Biochemist: The target is the UPF0102 protein AUJ70_01275, from an unclassified member of Candidatus Omnitrophota: MTFARIDSGKRGENTAVSYLKKQGYKIIERNYKTKLGEIDIIADYKGCICFVEVRARNNQAFGLPEETILKKKQLQVSKAALAYIKRYKLEDKSCRFDVVSIKGVDSPDPEIKLIKNAFDLDSRYKY

The starting binder is a nanobody: EVQLVESGGGLVQPGGSLRLSCAASGFTIRPLVMSWVRQAPGKGLEWVAVIIILFTVIDYVDSVKGRFTISRDNAKKSLYLQMNSLRAEDTAVYYCAREENTEEEDPGNYDVRGQGTLVTVSS

In silico complex, binder last:
Amino acid sequence: MTFARIDSGKRGENTAVSYLKKQGYKIIERNYKTKLGEIDIIADYKGCICFVEVRARNNQAFGLPEETILKKKQLQVSKAALAYIKRYKLEDKSCRFDVVSIKGVDSPDPEIKLIKNAFDLDSRYKY
Amino acid sequence: EVQLVESGGGLVQPGGSLRLSCAASGFTIRPLVMSWVRQAPGKGLEWVAVIIILFTVIDYVDSVKGRFTISRDNAKKSLYLQMNSLRAEDTAVYYCAREENTEEEDPGNYDVRGQGTLVTVSS
């Protein structure tokens, strides 16, 4: 049997949206793109604007240190989130970055992890 | 009347350390992006470090990675740049800056900048 490479991006995003709704998130927008970067899901959780990255995979292999990947991705998505905040004048709103990690996205029982506040703010830094 | 005031510059030998401070005053809206930039004698402005305050996301120009550390104290409305293992090519006037983020590709438009603090690295 030949393994076909599965495009898990769209299925992962749909799974994440369903999961977030069950967790009490209100979905505002999906696939927000700017020249600075892209945000998978923008949602409201109890008055906080959440910029959500979806990571969906089949766990074939992982070649790079997780921290290195996160730092480069953090800058990219942070720039896109700032563009959104400025465009909709949300500078005074509570905002954060969340991650939805989906393992086994093609299985009937995928493992889903929600990491709230994935770019933890220093406790002395509050808006 | 937002003001940024840099301090902590001076003369140091190669391999030495300095800590720059940037005091912010006169604004009621907290900045979202703060940067350190520098200008070497006879050269243009070079971006050194950025902090995206809302997410605590930090980046540096490659030439200073591992040697410089940007940080912030929200209670004091202050930004810092710890500079270690200084080299002659780090000689410059250093400025802290607030970046007005835009949808354009280059987010380096600074709406507020201080007057700078001179760092000289020389034997």

Where do they meet?

Structural biologist: Mainly along a target helix bearing the nonpolar L75, A81, L82 and I85 and the basic K79 and K86, with strand residue F97 and loop residues K35 and L36 nearby. Numbering is sequential along each chain, not by an antibody scheme. None of these binders has been made or assayed; structures and outcomes alike are predictions.

Biochemist: What does the first step, N to W at position 101 in CDR3, do?

Structural biologist: N101 only grazes the target's K86. Predicted binding is about the same, so the parent sequence, meaning the best so far, stays. Tryptophan rests on target K79 and L82, but the added contact brings no clear benefit.

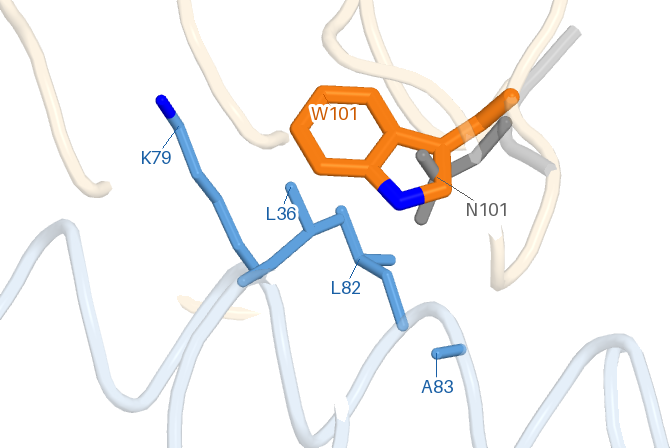
N to W at position 101, with the old side chain gray, the new one orange, and target L36, K79, L82 and A83 blue. Dashes in these pictures mark polar contacts in a single prediction; the description keeps to bonds found in a majority of the models.

Biochemist: And F to S at position 55, in CDR2?

Structural biologist: F55 nestles among target F51, S78, A81, R96, F97 and F119. The variant is a far poorer predicted binder, and the model cannot place it reliably. A small polar serine probably leaves that largely hydrophobic pocket unfilled.

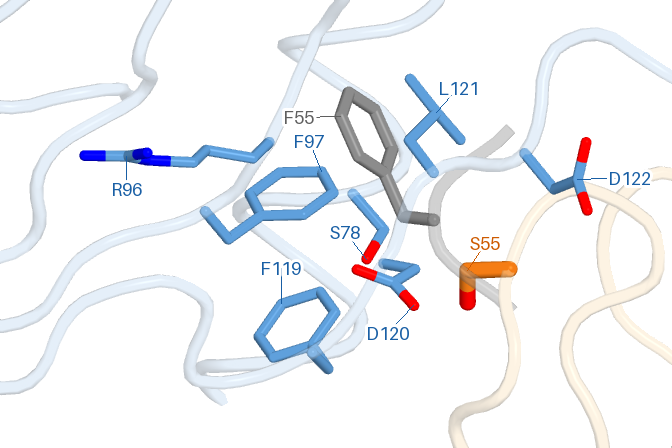
F to S at position 55, with target S78, R96, F97 and F119.

Biochemist: What about I to L at position 53?

Structural biologist: This CDR2 isoleucine lies against target Y125 and hydrogen-bonds to it through the backbone. With leucine, the nanobody is predicted to bind more weakly. No dependable pose emerges, so it is only a guess that isoleucine's branching helps shape the loop.

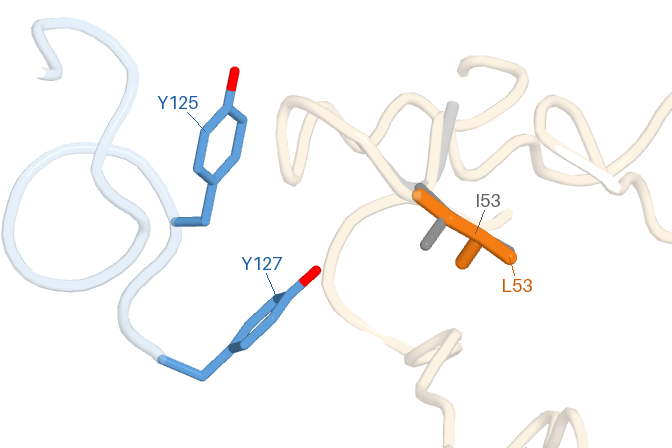
I to L at position 53, with target Y125 and Y127.

Biochemist: How does P to F at position 31, in CDR1, fare?

Structural biologist: P31 has no consistent contact with the target. The change gives a better predicted binder, which becomes the parent sequence. The ring lies on target I85 and E91, while binder E103 gains a hydrogen bond to target Y32 and binder L54 leaves target C95. Covering more nonpolar surface may help, as may freeing the backbone from proline.

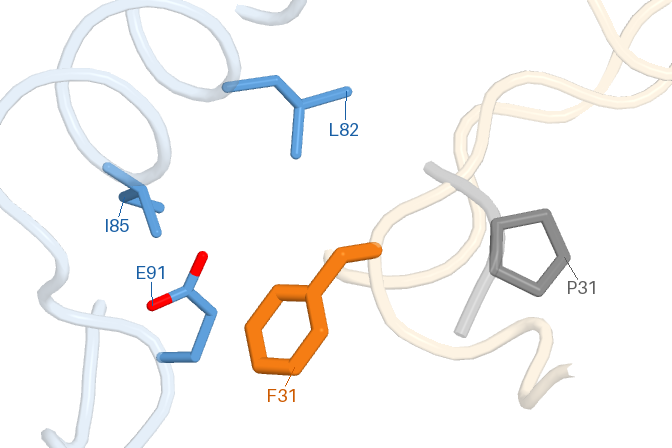
P to F at position 31, the old binder overlaid on the new pose, with target L82, I85 and E91.

Biochemist: Then E to W at position 103, in CDR3?

Structural biologist: E103 has that bond to Y32 and a salt bridge to target R87. By the model, binding is about equally likely, so glutamate stays. The pose shifts and tryptophan leans on target A83 and K86, perhaps trading polar contacts for packing of similar worth.

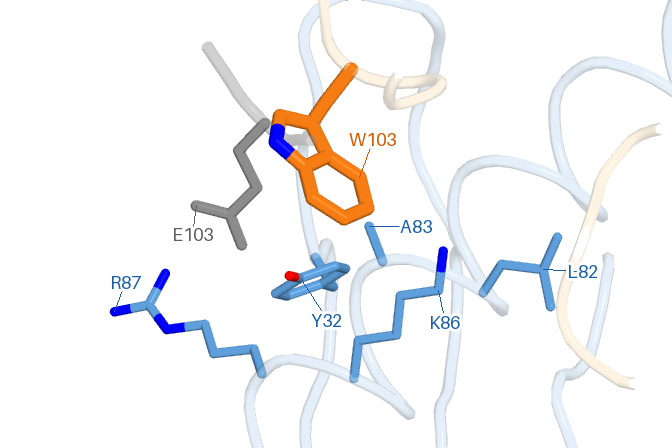
E to W at position 103, with target Y32, A83, K86 and R87.

Biochemist: What of L to N at position 32, in CDR1?

Structural biologist: L32 touches target L82 and Y127 in the starting design but has no steady partner in the parent sequence. This variant is predicted to bind more tightly and is carried forward. Asparagine hydrogen-bonds to target K86, which likely suits a polar neighbor. Binder V50 also meets target L75, while binder I52 and L54 ease off target L82.

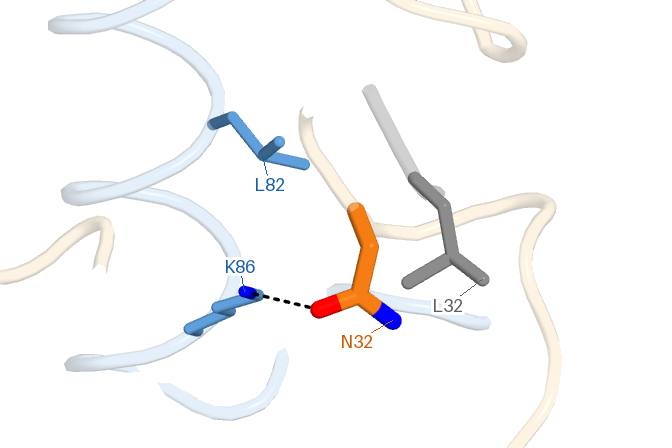
L to N at position 32, with target L82 and K86.

Biochemist: And E to A at position 105, in CDR3?

Structural biologist: E105 just brushes target K35 and L36. Alanine makes binding more likely, by the model, and joins the parent sequence. It brushes the same residues, and binder E103 loses a backbone hydrogen bond with K35, so the contacts don't explain the gain. Possibly it eases repulsion within this very acidic loop.

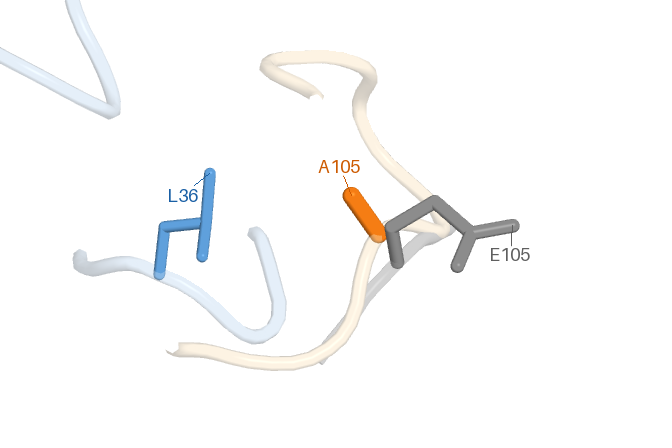
E to A at position 105, with target L36.

Biochemist: What happens with T to N at position 56?

Structural biologist: T56, in CDR2, makes no lasting target contact. Predicted binding hardly moves, and threonine stays. Asparagine only skims target D120, which suggests a peripheral position.

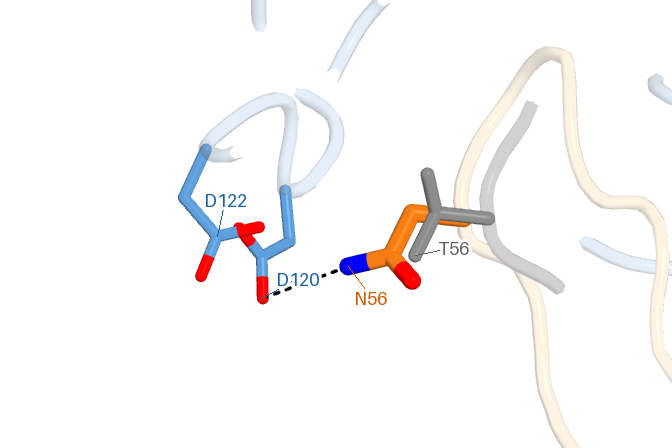
T to N at position 56, with target D120 and D122.

Biochemist: And E to A at position 99, in CDR3?

Structural biologist: E99 forms a salt bridge with target K79. The variant is predicted to bind far more weakly. Alanine finds no partner, binder V33 and N101 lose contacts with K79, and binder V50 leaves target L75. The charge pair seems to organize its surroundings.

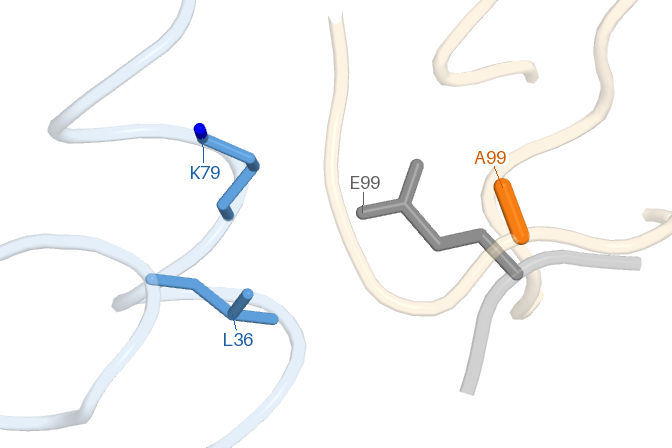
E to A at position 99, with target L36 and K79.

Biochemist: How about I to Q at position 52, in CDR2?

Structural biologist: I52 sits against target L75 and S78. The result is a much poorer predicted binder. Glutamine makes only glancing contact with those residues and a few others, and binder F55 loses target A81. A flexible polar side chain probably cannot replace compact hydrophobic packing on the helix.

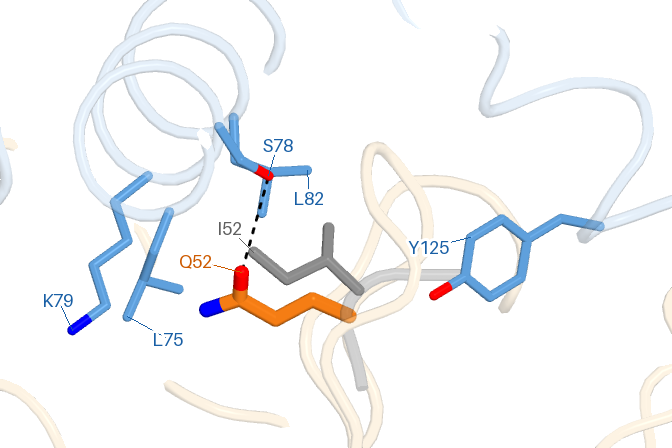
I to Q at position 52, with target L75, S78, K79, L82 and Y125.

Biochemist: In the same loop, L to I at position 54?

Structural biologist: L54 now lightly touches target L82 and I85. The model rates the two sequences about equally, so leucine remains. Isoleucine grazes L82. Binder F31 and V57 gain packing while N32 loses its bond to target K86, and these effects may cancel.

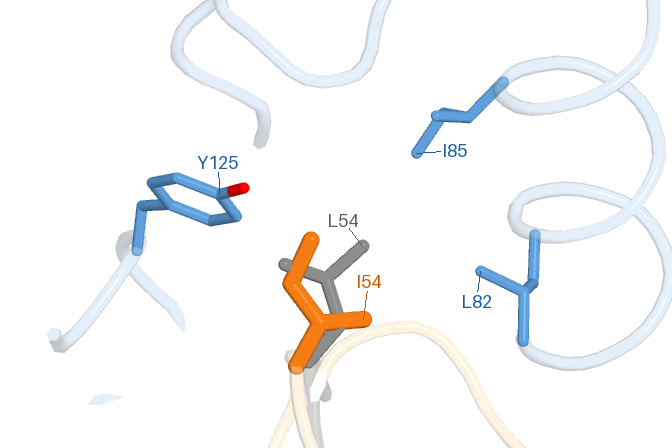
L to I at position 54, with target L82, I85 and Y125.

Biochemist: What does V to E at position 33, in CDR1, do?

Structural biologist: V33 rests against target K79. With glutamate the nanobody is far less likely to bind, by the model. The new residue keeps that packing and adds a salt bridge to K79, yet hydrogen bonds from binder F31 to target K86 and binder N101 to target K79 disappear. Since binder E99 already pairs with K79, a second acid may crowd the site and be costly to bury.

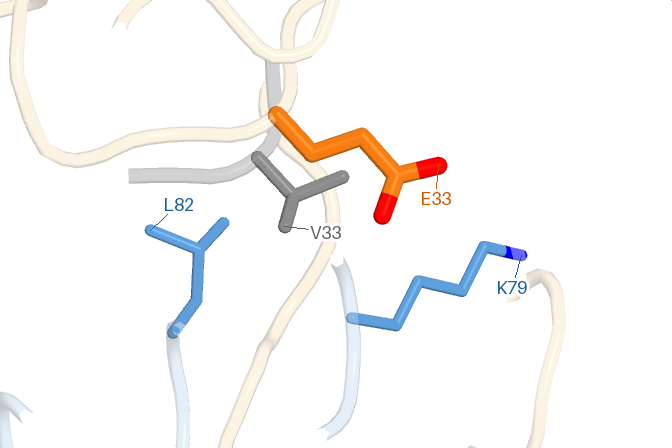
V to E at position 33, with target K79 and L82.

Biochemist: And E to D at position 104, in CDR3?

Structural biologist: E104 scarcely reaches target K35. Predicted binding is essentially unchanged, and the parent sequence stands. The shorter acid makes the same faint contact.

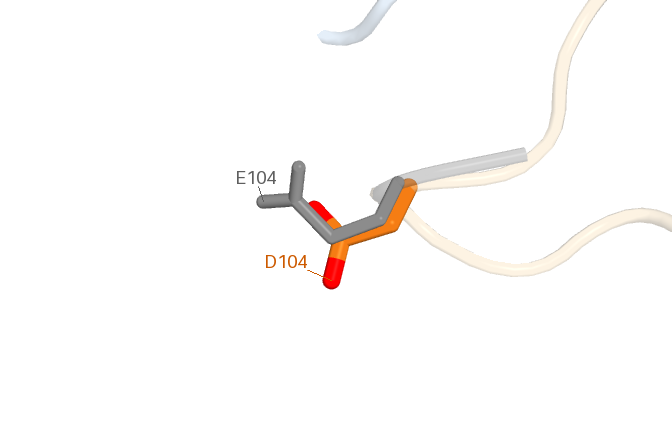
E to D at position 104, with no target residue near enough to draw.

Biochemist: What about E to Q at position 104?

Structural biologist: Starting from the same marginal contact with K35, this step also leaves predicted binding level and is not kept. Glutamine grazes K35 too, so neither charge nor length appears to matter much here.

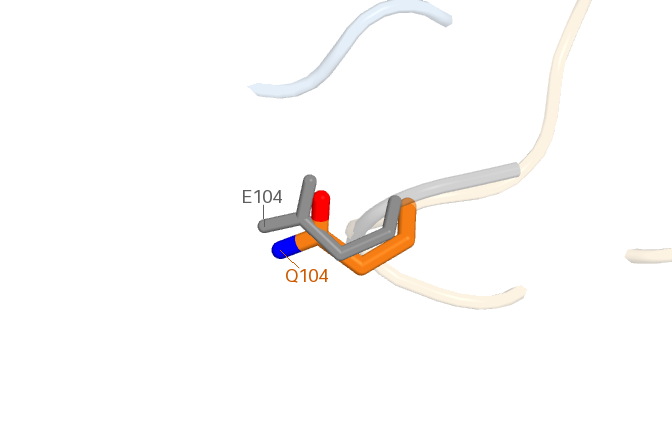
E to Q at position 104, with no target residue in drawing range.

Biochemist: How does F to V at position 55 fare?

Structural biologist: In the parent sequence, F55 is surrounded by target S78, A81, L82, I85 and F97. The valine variant is predicted to bind much more weakly. Only the F97 contact survives. Taken with serine, this suggests the pocket needs bulk as well as hydrophobicity.

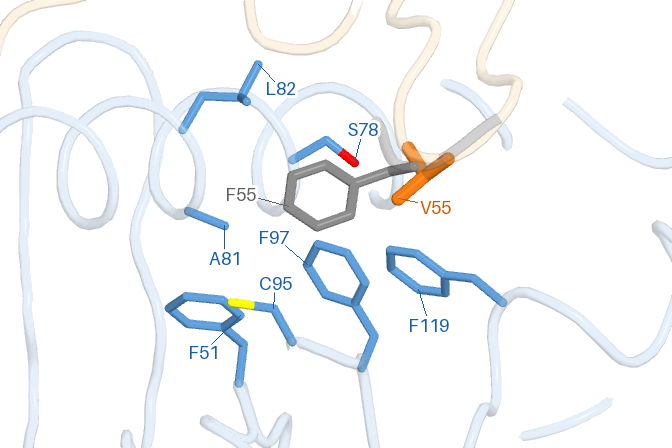
F to V at position 55, with target F51, S78, A81, L82 and F97.

Biochemist: And I to D at position 52?

Structural biologist: This again replaces the side chain lying on target L75 and S78. It yields a far poorer predicted binder, with no trustworthy pose. As with glutamine, a polar group probably fits badly against this nonpolar part of the helix.

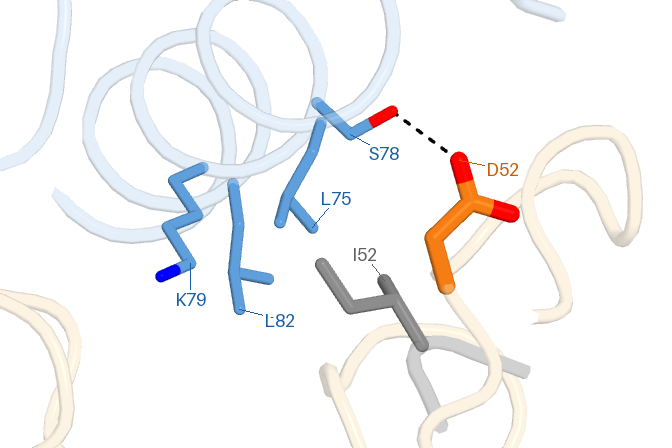
I to D at position 52, with target L75, S78, K79 and L82.

Biochemist: What about N to I at position 101?

Structural biologist: N101 now contacts target L36 and L82 and hydrogen-bonds to the backbone of K79. The variant is predicted to bind about as well, so asparagine stays. Isoleucine spreads over target L36, K79, L82, A83 and K86, and that packing may offset the lost bond.

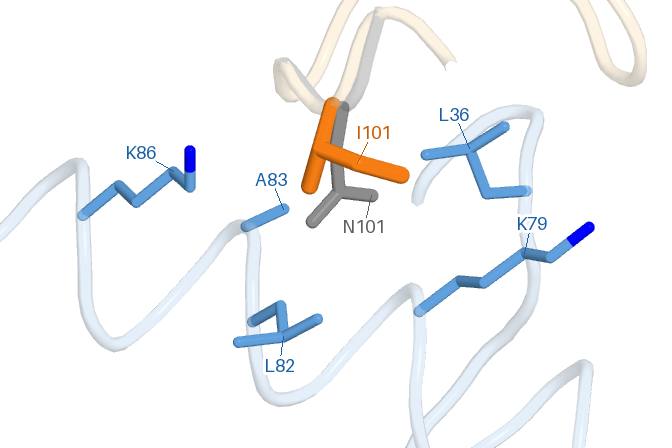
N to I at position 101, with target L36, K79, L82, A83 and K86.

Biochemist: Which sequence comes out best overall?

Structural biologist: The one combining P to F at position 31, L to N at position 32 and E to A at position 105. It is a far better predicted binder than the start, with moderate confidence in its modelled interface: EVQLVESGGGLVQPGGSLRLSCAASGFTIRFNVMSWVRQAPGKGLEWVAVIIILFTVIDYVDSVKGRFTISRDNAKKSLYLQMNSLRAEDTAVYYCAREENTEEADPGNYDVRGQGTLVTVSS

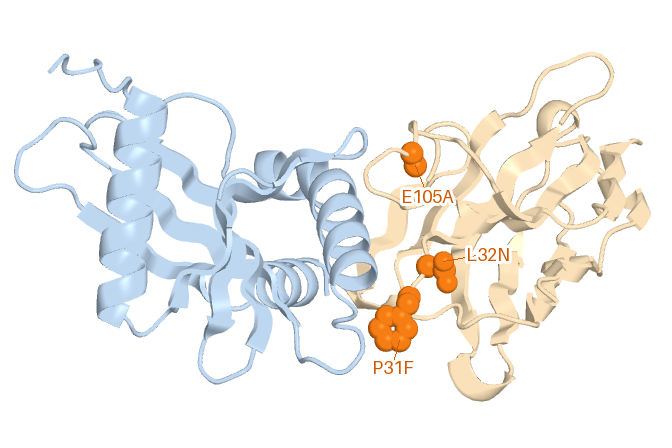
The whole final complex, target pale blue and binder pale orange, with side chains that differ from the start as orange spheres.

Biochemist: So what does this target want from a binder?

Structural biologist: The predictions favor hydrophobic CDR2 anchors: a large ring at position 55, between the target's helix and F97, and isoleucine at 52 against target L75 and S78. Isoleucine is also preferred to leucine at 53. Around target K79, they favor an acid at binder position 99 and a nonpolar valine at 33. In CDR1, they reward an aromatic residue at 31 and a hydrogen-bonding partner for target K86 at 32, while in CDR3 alanine outranks glutamate at 105.

Binder positions 54, 56, 101, 103 and 104 tolerate the changes tried, with no clear gain. By the model, the things to avoid are shrinking F55, making position 52 polar, removing the charge at 99, and adding an acid at 33, even though it forms a salt bridge.